# Designing a nanobody against a bacterial LytTR family transcriptional regulator

Target, a LytTR family transcriptional regulator: MHSQYCTSGKIPGKVFIKDGERCWIVNPDEIFLLESERNYSRVYFQNNKPLVYKSLIAVEGRIDPSKFVRVNRRQIINLDFIKSTRMSPDSSMILILQNGATVEVSRRNVQRLKSVLSF

Starting nanobody, numbered sequentially rather than by an antibody scheme: QVQLVESGGGLVQAGDSLRVSCAGSGFIFILYRMGWFRQAPGKEREFVASIIDDENTNYADSVRGRFTISRDNAESMMYLQMNSLKPEDTAVYYCAASSVPRDGELREEDINYWGQGTQVTVSS

Structure prediction before any mutation:
């Protein structure tokens, strides 16, 4: 497939993600994890994890901030993909995502995130 | 769509008090560190105050003891109570929101969203 869809084009409700020769047109709501990796952000959706040359702050501008939460300096998660949570022995909070991945919530955010997740 | 909307600015005399407010929408308000910056004519924008919660506030030295930052998470509001105003407090005051969990001062490089600003003028 040609990469003609991998421009900065305007498809409403989608984001374009290019990593080398590969290109994805992604519904942002399918993204479950964003992770800082030096000067890049790694974008996780389905079975893919391309790198984009944007900071986490820049990538946050492309997603719905009512559905995504910065959990620590390096990671932003989609609340819709949280499967469960647990407390670690050192009182940090661990989120388990639907795909089994785990992320640690910074101590500053633990109580506030609990209040958002409360039933 | 994220919005930060300031209100409450105006013209006051030195020594007066004034309260400016910021209404936030389109994001999970409680999870953001909120703050105020200000910019006087011909100067760089500078930090004024920030708040995570009632126990975690920071102030620039020039306003400490005179200004009080607060937030109401249920109403998605942040406030700056400015007492003992001086002519050097004259500036456009900007609401700011940051998702970055950094300790210490709120930095411009960590700001996700800015308001449009509200003018505060303090006459002699």
């Amino acid at each position: 497939m040609h990469s003609q869809y991998c421009t900065s084009g305007k498809i409403p409700g989608k984001v374009f993600i290019k990593d080398g020769e590969r290109c994805w047109i992604v519904n942002p709501d399918e993204i479950f994890l964003l992770e800082s990796e030096r000067n890049y952000s790694r974008v996780y959706f389905q079975n893919n994890k391309p790198l984009v040359y944007k900071s986490l702050i820049a990538v946050e501008g492309r997603i719905d901030p009512s559905k995504f939460v910065r959990v620590n300096r390096r990671q932003i998660i989609n609340l819709d993909f949280i499967k469960s949570t647990r407390m670690s022995p050192d009182s940090s909070m661990i989120l388990i995502l639907q795909n089994g991945a785990t992320v640690e919530v910074s101590r500053r955010n633990v109580q506030r995130l609990k209040s958002v997740l409360s039933f | 769509q994220v919005q930060l909307v300031e209100s409450g600015g105006g013209l006051v005399q030195a020594g007066d008090s004034l309260r400016v407010s910021c209404a936030g929408s389109g994001f999970i308000f409680i999870l953001y560190r909120m703050g105020w910056f200000r910019q006087a004519p011909g100067k760089e924008r500078e930090f004024v105050a920030s708040i995570i919660d009632d126990e975690n506030t920071n102030y620039a030295d020039s306003v400490r003891g005179r200004f009080t930052i607060s937030r109401d998470n249920a109403e998605s509001m942040m406030y700056l109570q400015m007492n003992s105003l001086k002519p050097e407090d004259t500036a456009v005051y900007y609401c700011a929101a940051s998702s970055v969990p950094r300790d210490g001062e709120l930095r411009e490089e960590d700001i996700n969203y800015w308001g449009q600003g509200t003018q505060v003028t303090v006459s002699s």

All structures and binding effects described here are predicted by computation, not measured in a laboratory.

## Design 1

Does I30D+S99E+P101D give stronger predicted binding than the baseline, the starting nanobody?

Result: No, predicted binding weakens greatly. In the baseline, binder Ile30 in CDR1 contacts target Arg112. In CDR3, Ser99 hydrogen-bonds to target Glu60, and Pro101 rests against target Asn72, Arg73 and Arg108. The variant cannot be placed reliably. Acids might seem suited to these arginines, but binder Glu99 may repel target Glu60.

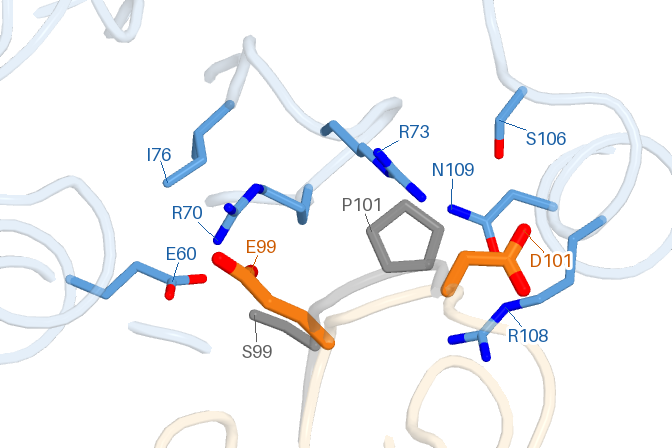
P101D and S99E laid onto the baseline pose near target Glu60, Arg70 and Arg73, with old side chains gray, new ones orange and target residues blue. The close-ups each come from a single predicted structure, whose polar contacts are dashed; some don't hold up in repeat predictions, and the text doesn't count them.

## Design 2

Were the binder to carry I30F+P101V+D110A, how would it fare against the baseline?

Result: Likely far worse. Binder Ile30 originally lies against target Arg112, Pro101 meets the patch around target Arg73, and Asp110 grazes target Ile57. No dependable binding mode emerges afterward. Phenylalanine may be too bulky at position 30, though no substitution is isolated.

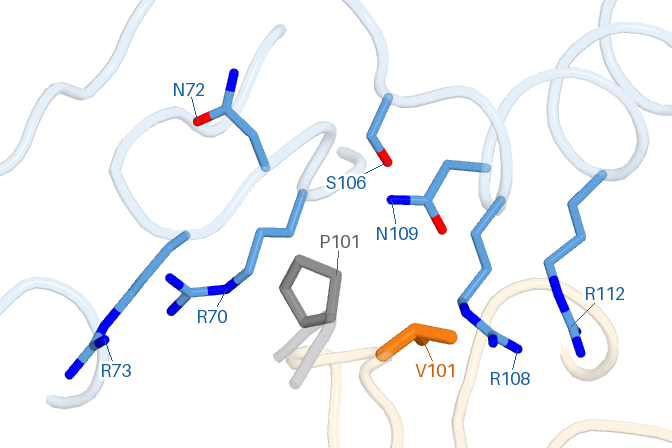
P101V beside target Asn72, Arg73 and Arg108.

## Design 3

Would P101N+I111F+N112D help or hurt the interaction?

Result: It is predicted to hurt badly. Baseline Asn112 hydrogen-bonds to target Glu60, while binder Ile111 only brushes target Ile57. The variant's position is uncertain. An aspartate facing Glu60 could be repelled, although the changes at binder Pro101 and Ile111 may also matter.

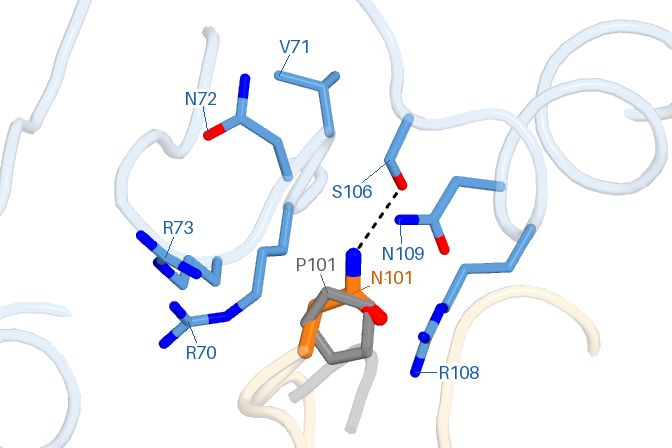
P101N among target Arg70, Asn72, Arg73 and Arg108.

## Design 4

Does P101R+R102Q+I111Q+N112V strengthen predicted binding?

Result: No, modelled binding is much weaker, with no convincing arrangement of the complex. R102Q removes a positive charge near target Arg73, but P101R adds one beside the same arginine-rich patch. Valine also lacks the polar side chain that binder Asn112 offers target Glu60. Either could contribute.

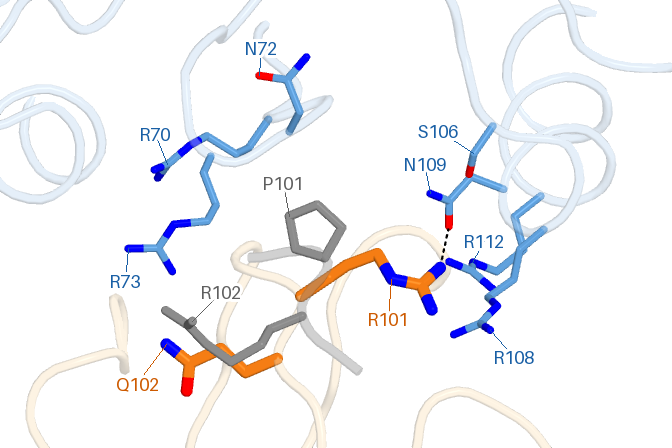
P101R and R102Q near target Arg70, Arg73 and Arg108.

## Design 5

How would a binder carrying F27D+I30D+S99D+I111V compare with the baseline?

Result: Likely worse, and it docks differently. Binder Phe27 formerly touched target Pro65, whereas Asp27 forms salt bridges with target Arg73 and Arg74. Binder Asp30 makes backbone hydrogen bonds with target Leu56 and Ile57, Asp99 leaves target Glu60 for Arg108 and Arg112, and binder Val111 has no lasting contact. The new charge pairs apparently fail to compensate for the original fit.

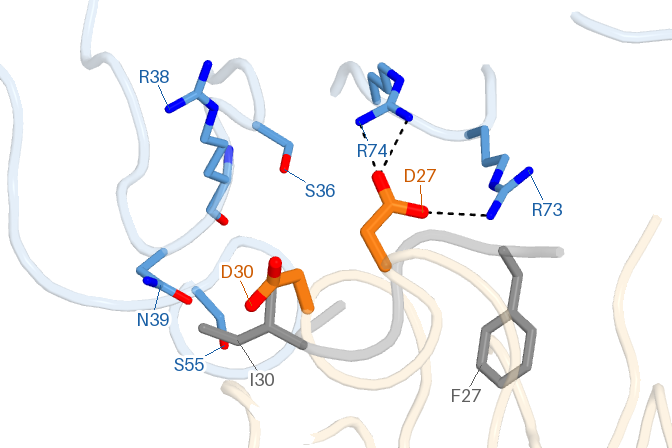
I30D and F27D, with the old binder laid onto the new pose, near target Arg38, Ser55, Arg73 and Arg74.

## Design 6

Would I30V+L31A+Y32R+D110S help or hurt?

Result: It is expected to hurt severely. Binder Leu31 normally nestles against target Val69, Arg112, Leu113 and Val116, and the variant finds no trustworthy placement. Shortening binder Ile30 and Leu31 may strip away nonpolar contact, but the other substitutions could share the blame.

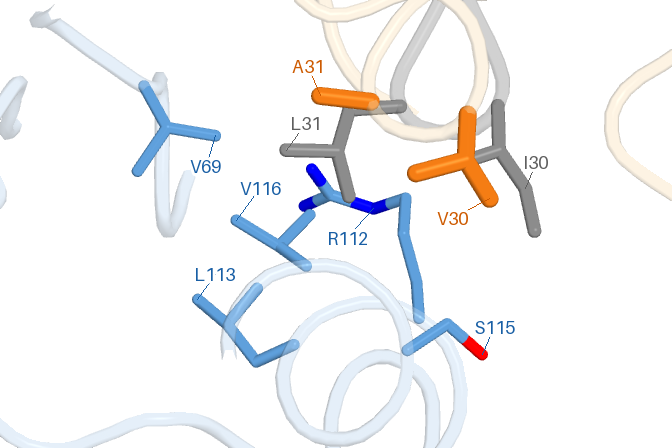
L31A and I30V against target Val69, Arg112, Leu113 and Val116.

## Design 7

Does L31D alone bring about stronger predicted binding?

Result: No, predicted binding falls sharply, and the complex has no well-defined geometry. Binder Leu31 covers the hydrophobic patch of target Val69, Leu113 and Val116. Burying a charge there probably costs more than nearby target Arg112 can repay.

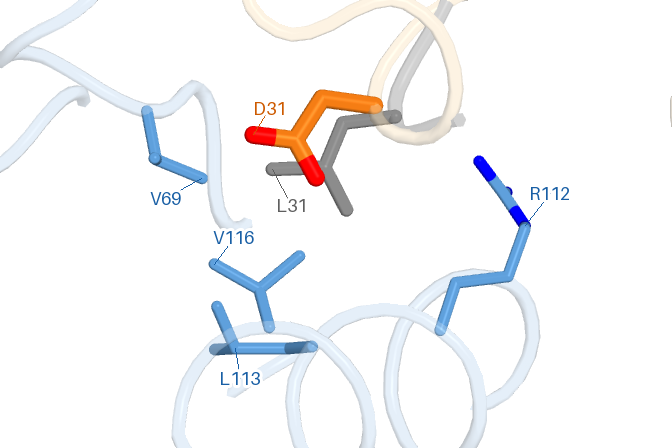
L31D laid onto the baseline pose beside target Val69, Arg112, Leu113 and Val116.

## Design 8

Were the binder to carry Y32W, how would it fare?

Result: Likely better than the baseline. At this CDR1 position, both tyrosine and tryptophan only skim target Glu60, Pro65 and Arg112, so the contacts do not explain the gain. The larger ring might support the loop. Y32W joins the baseline.

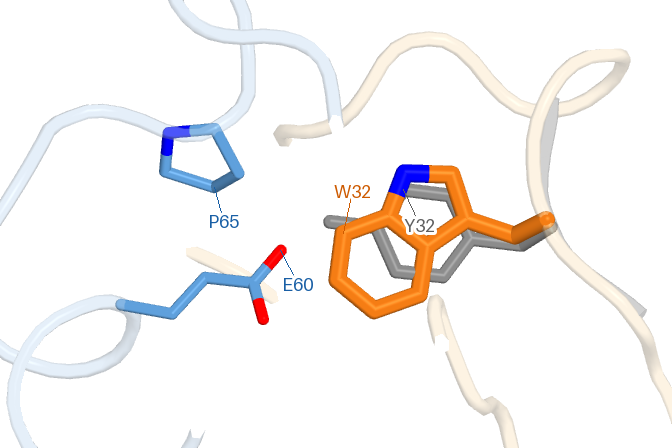
Y32W near target Glu60 and Pro65.

## Design 9

Would I52L+D103G+D110T help or hurt the interaction?

Result: Hurt, by a large predicted margin. In the baseline, Ile52 in CDR2 leans on target Arg108, Asp103 in CDR3 forms a salt bridge with that arginine, and Asp110 brushes target Ile57. The variant has no reliable pose. Glycine might loosen CDR3, but the three effects cannot be separated.

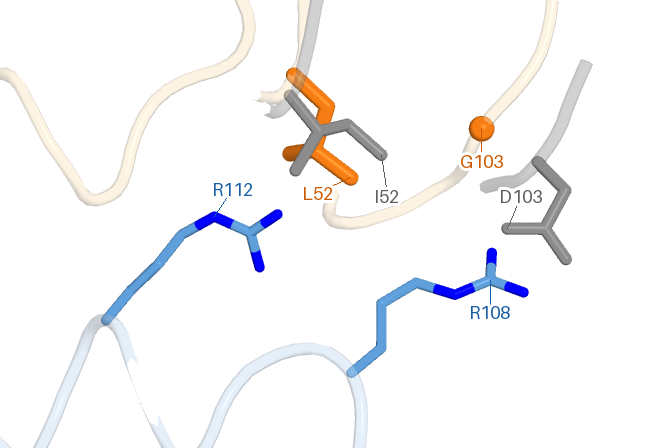
I52L and D103G beside target Arg108 and Arg112.

## Design 10

Does E55S+V100I+D110S+N112T improve on the baseline's predicted binding?

Result: Yes, stronger binding is predicted. Binder Ile100 keeps valine's contact with target Ile57 and also reaches Arg70. Binder Thr112 retains the hydrogen bond to target Glu60 and adds packing against it. Binder Ser55 remains out of steady contact, and Ser110 stays peripheral.

Elsewhere, binder Trp32 settles against target Glu60, and binder Tyr113 against target Gly61. A snugger fit plausibly explains the gain, though no single substitution can claim it. All four are carried forward.

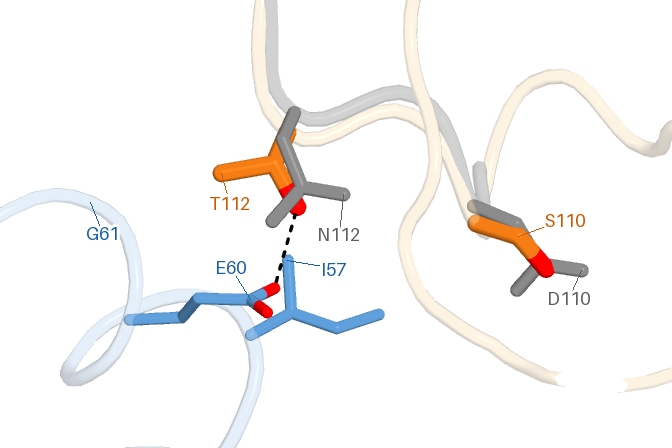
N112T and D110S near target Ile57, Glu60 and Gly61.

## Design 11

With S99T+R102K+Y113N, how would the binder compare with the baseline?

Result: Likely much worse. Baseline Ser99 hydrogen-bonds to both target Glu60 and Arg70, and binder Tyr113 covers target Gly61 and Pro65. The new contacts cannot be assigned with confidence. Lysine preserves the positive charge near target Arg73, so crowding by threonine or loss of the aromatic ring seems a likelier cause.

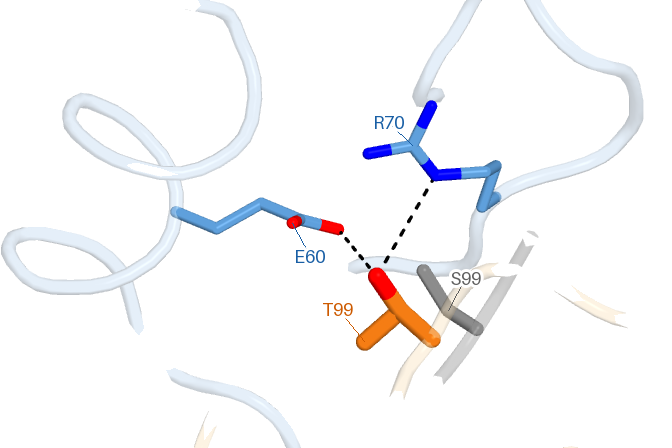
S99T beside target Glu60 and Arg70.

## Design 12

Would D103Y help or hurt?

Result: It is predicted to hurt. Binder Tyr103 still lies against target Arg108 but cannot form aspartate's salt bridge, and binder Ile52 loses its contact with that arginine. The bulky ring may disturb the local fit, so the lost charge need not be the cause.

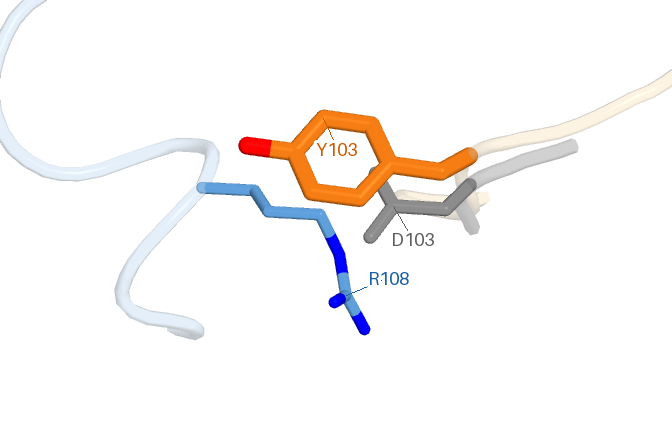
D103Y next to target Arg108.

## Design 13

Does S99Y produce stronger predicted binding than the baseline?

Result: No, computed binding is far weaker, and no credible pose remains. Binder Ser99 fits a small hydroxyl against target Glu60 and Arg70. Tyrosine carries its hydroxyl at the end of a large ring, which probably cannot fit the same space.

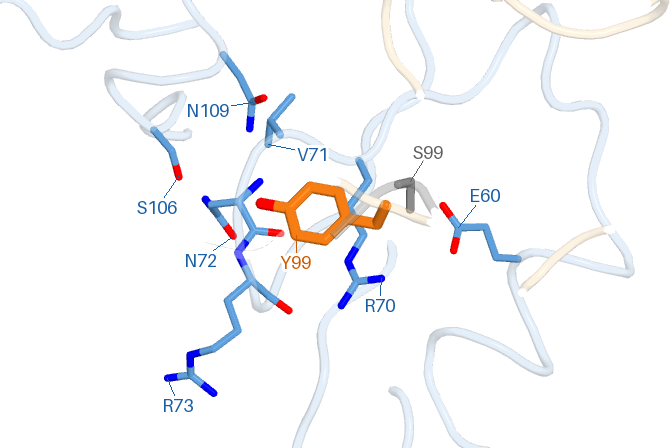
S99Y among target Glu60, Arg70, Asn72 and Arg73.

## Design 14

Were the binder to carry P101V+R102G+E105P, how would it fare?

Result: Likely better, despite lighter contact. Baseline Pro101 rests on target Asn72, Ser106 and Arg108, whereas Val101 only grazes target Arg108, Asn109 and Arg112. Binder Ile52 also loses its hold on Arg108.

Replacing binder Arg102 with glycine may relieve repulsion from target Arg73, and binder Pro105, which has no steady target contact, may stiffen CDR3. Neither idea is tested separately. All three substitutions enter the baseline.

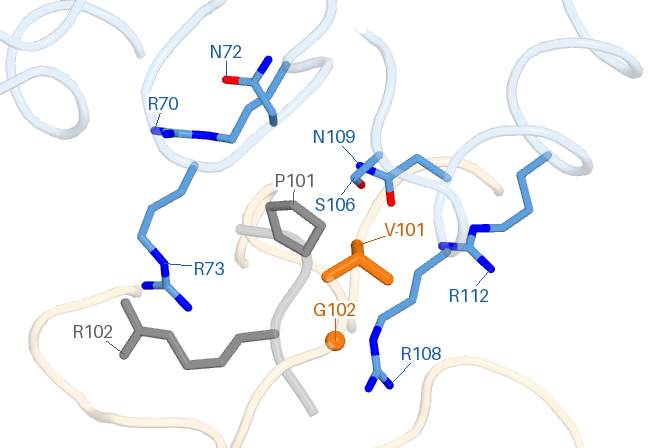
P101V and R102G near target Asn72, Arg73 and Arg108.

## Design 15

Would S99G help or hurt the interaction?

Result: It is expected to hurt greatly. Binder Gly99 stays near target Glu60 and Arg70 but loses serine's hydrogen bonds and packing. Together with S99Y, this suggests that the site needs both small size and a hydrogen-bonding group.

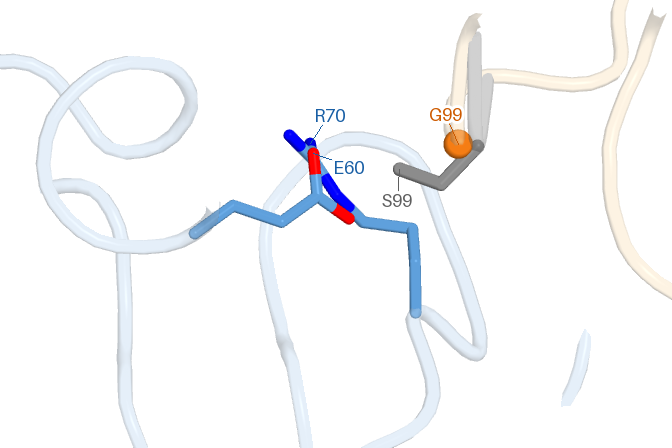
S99G beside target Glu60 and Arg70.

## Design 16

Does I100V+V101P+T112N, which restores three starting residues, strengthen predicted binding?

Result: No, predicted binding weakens. Binder Val100 gives up isoleucine's packing against target Ile57 and Arg70. Binder Pro101 gains contacts, including a backbone hydrogen bond to target Arg73, while Asn112 still hydrogen-bonds to target Glu60 and now touches Ile57. Binder Trp32 shifts from target Glu60 to Pro65, which binder Tyr113 releases. The lost packing may outweigh the gains, but the substitutions are not separated.

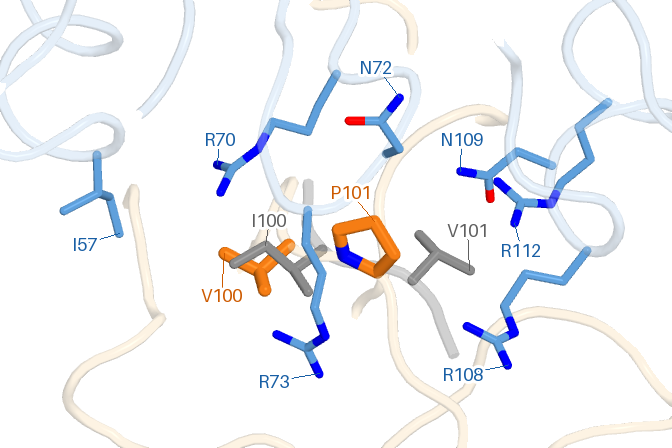
V101P and I100V near target Ile57, Arg70, Asn72 and Arg73.

## Design 17

How would a binder carrying D103V fare against the baseline?

Result: Likely on par with it. The salt bridge from binder Asp103 to target Arg108 gives way to a glancing contact. That bridge therefore appears dispensable here, consistent with bulk being the trouble in D103Y. The baseline keeps Asp103.

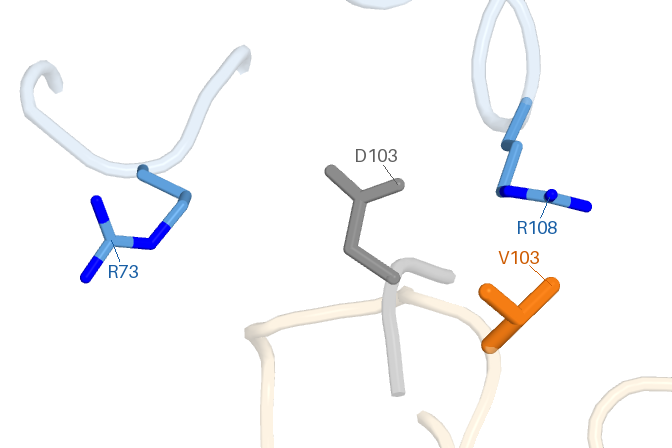
D103V near target Arg73 and Arg108.

## The best design and what the target favors

Design 14 is the best overall, carrying Y32W+E55S+V100I+P101V+R102G+E105P+D110S+N112T. It is predicted to bind far better than the starting nanobody, with moderate confidence in the modelled interface.

Final sequence: QVQLVESGGGLVQAGDSLRVSCAGSGFIFILWRMGWFRQAPGKEREFVASIIDDSNTNYADSVRGRFTISRDNAESMMYLQMNSLKPEDTAVYYCAASSIVGDGPLREESITYWGQGTQVTVSS

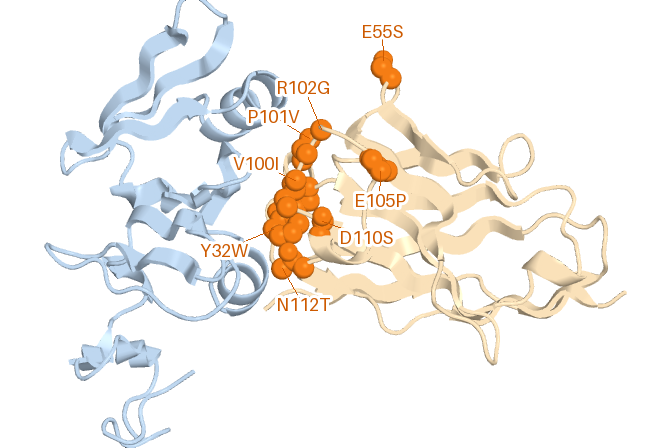
The final complex, with the target pale blue, the binder pale orange and side chains that differ from the start as orange spheres.

The predictions most clearly favor a hydrophobic binder Leu31 against target Val69 and Val116, and a small, hydrogen-bonding binder Ser99 at target Glu60 and Arg70. Tryptophan is preferred to tyrosine at binder position 32. Nonpolar Phe27, Ile28 and Ile30 complete the CDR1 surface facing target Pro65, Val116 and Arg112.

Evidence from combined substitutions favors binder Ile100 against target Ile57 and Arg70, a compact polar Thr112 at target Glu60, an aromatic Tyr113 over target Gly61 and Pro65, and no positive charge at binder position 102. Binder position 103 accepts aspartate or valine more readily than tyrosine.

The predictions argue against an acid at binder position 31, against enlarging or removing the Ser99 side chain, and against adding acids simply because the target is rich in arginine.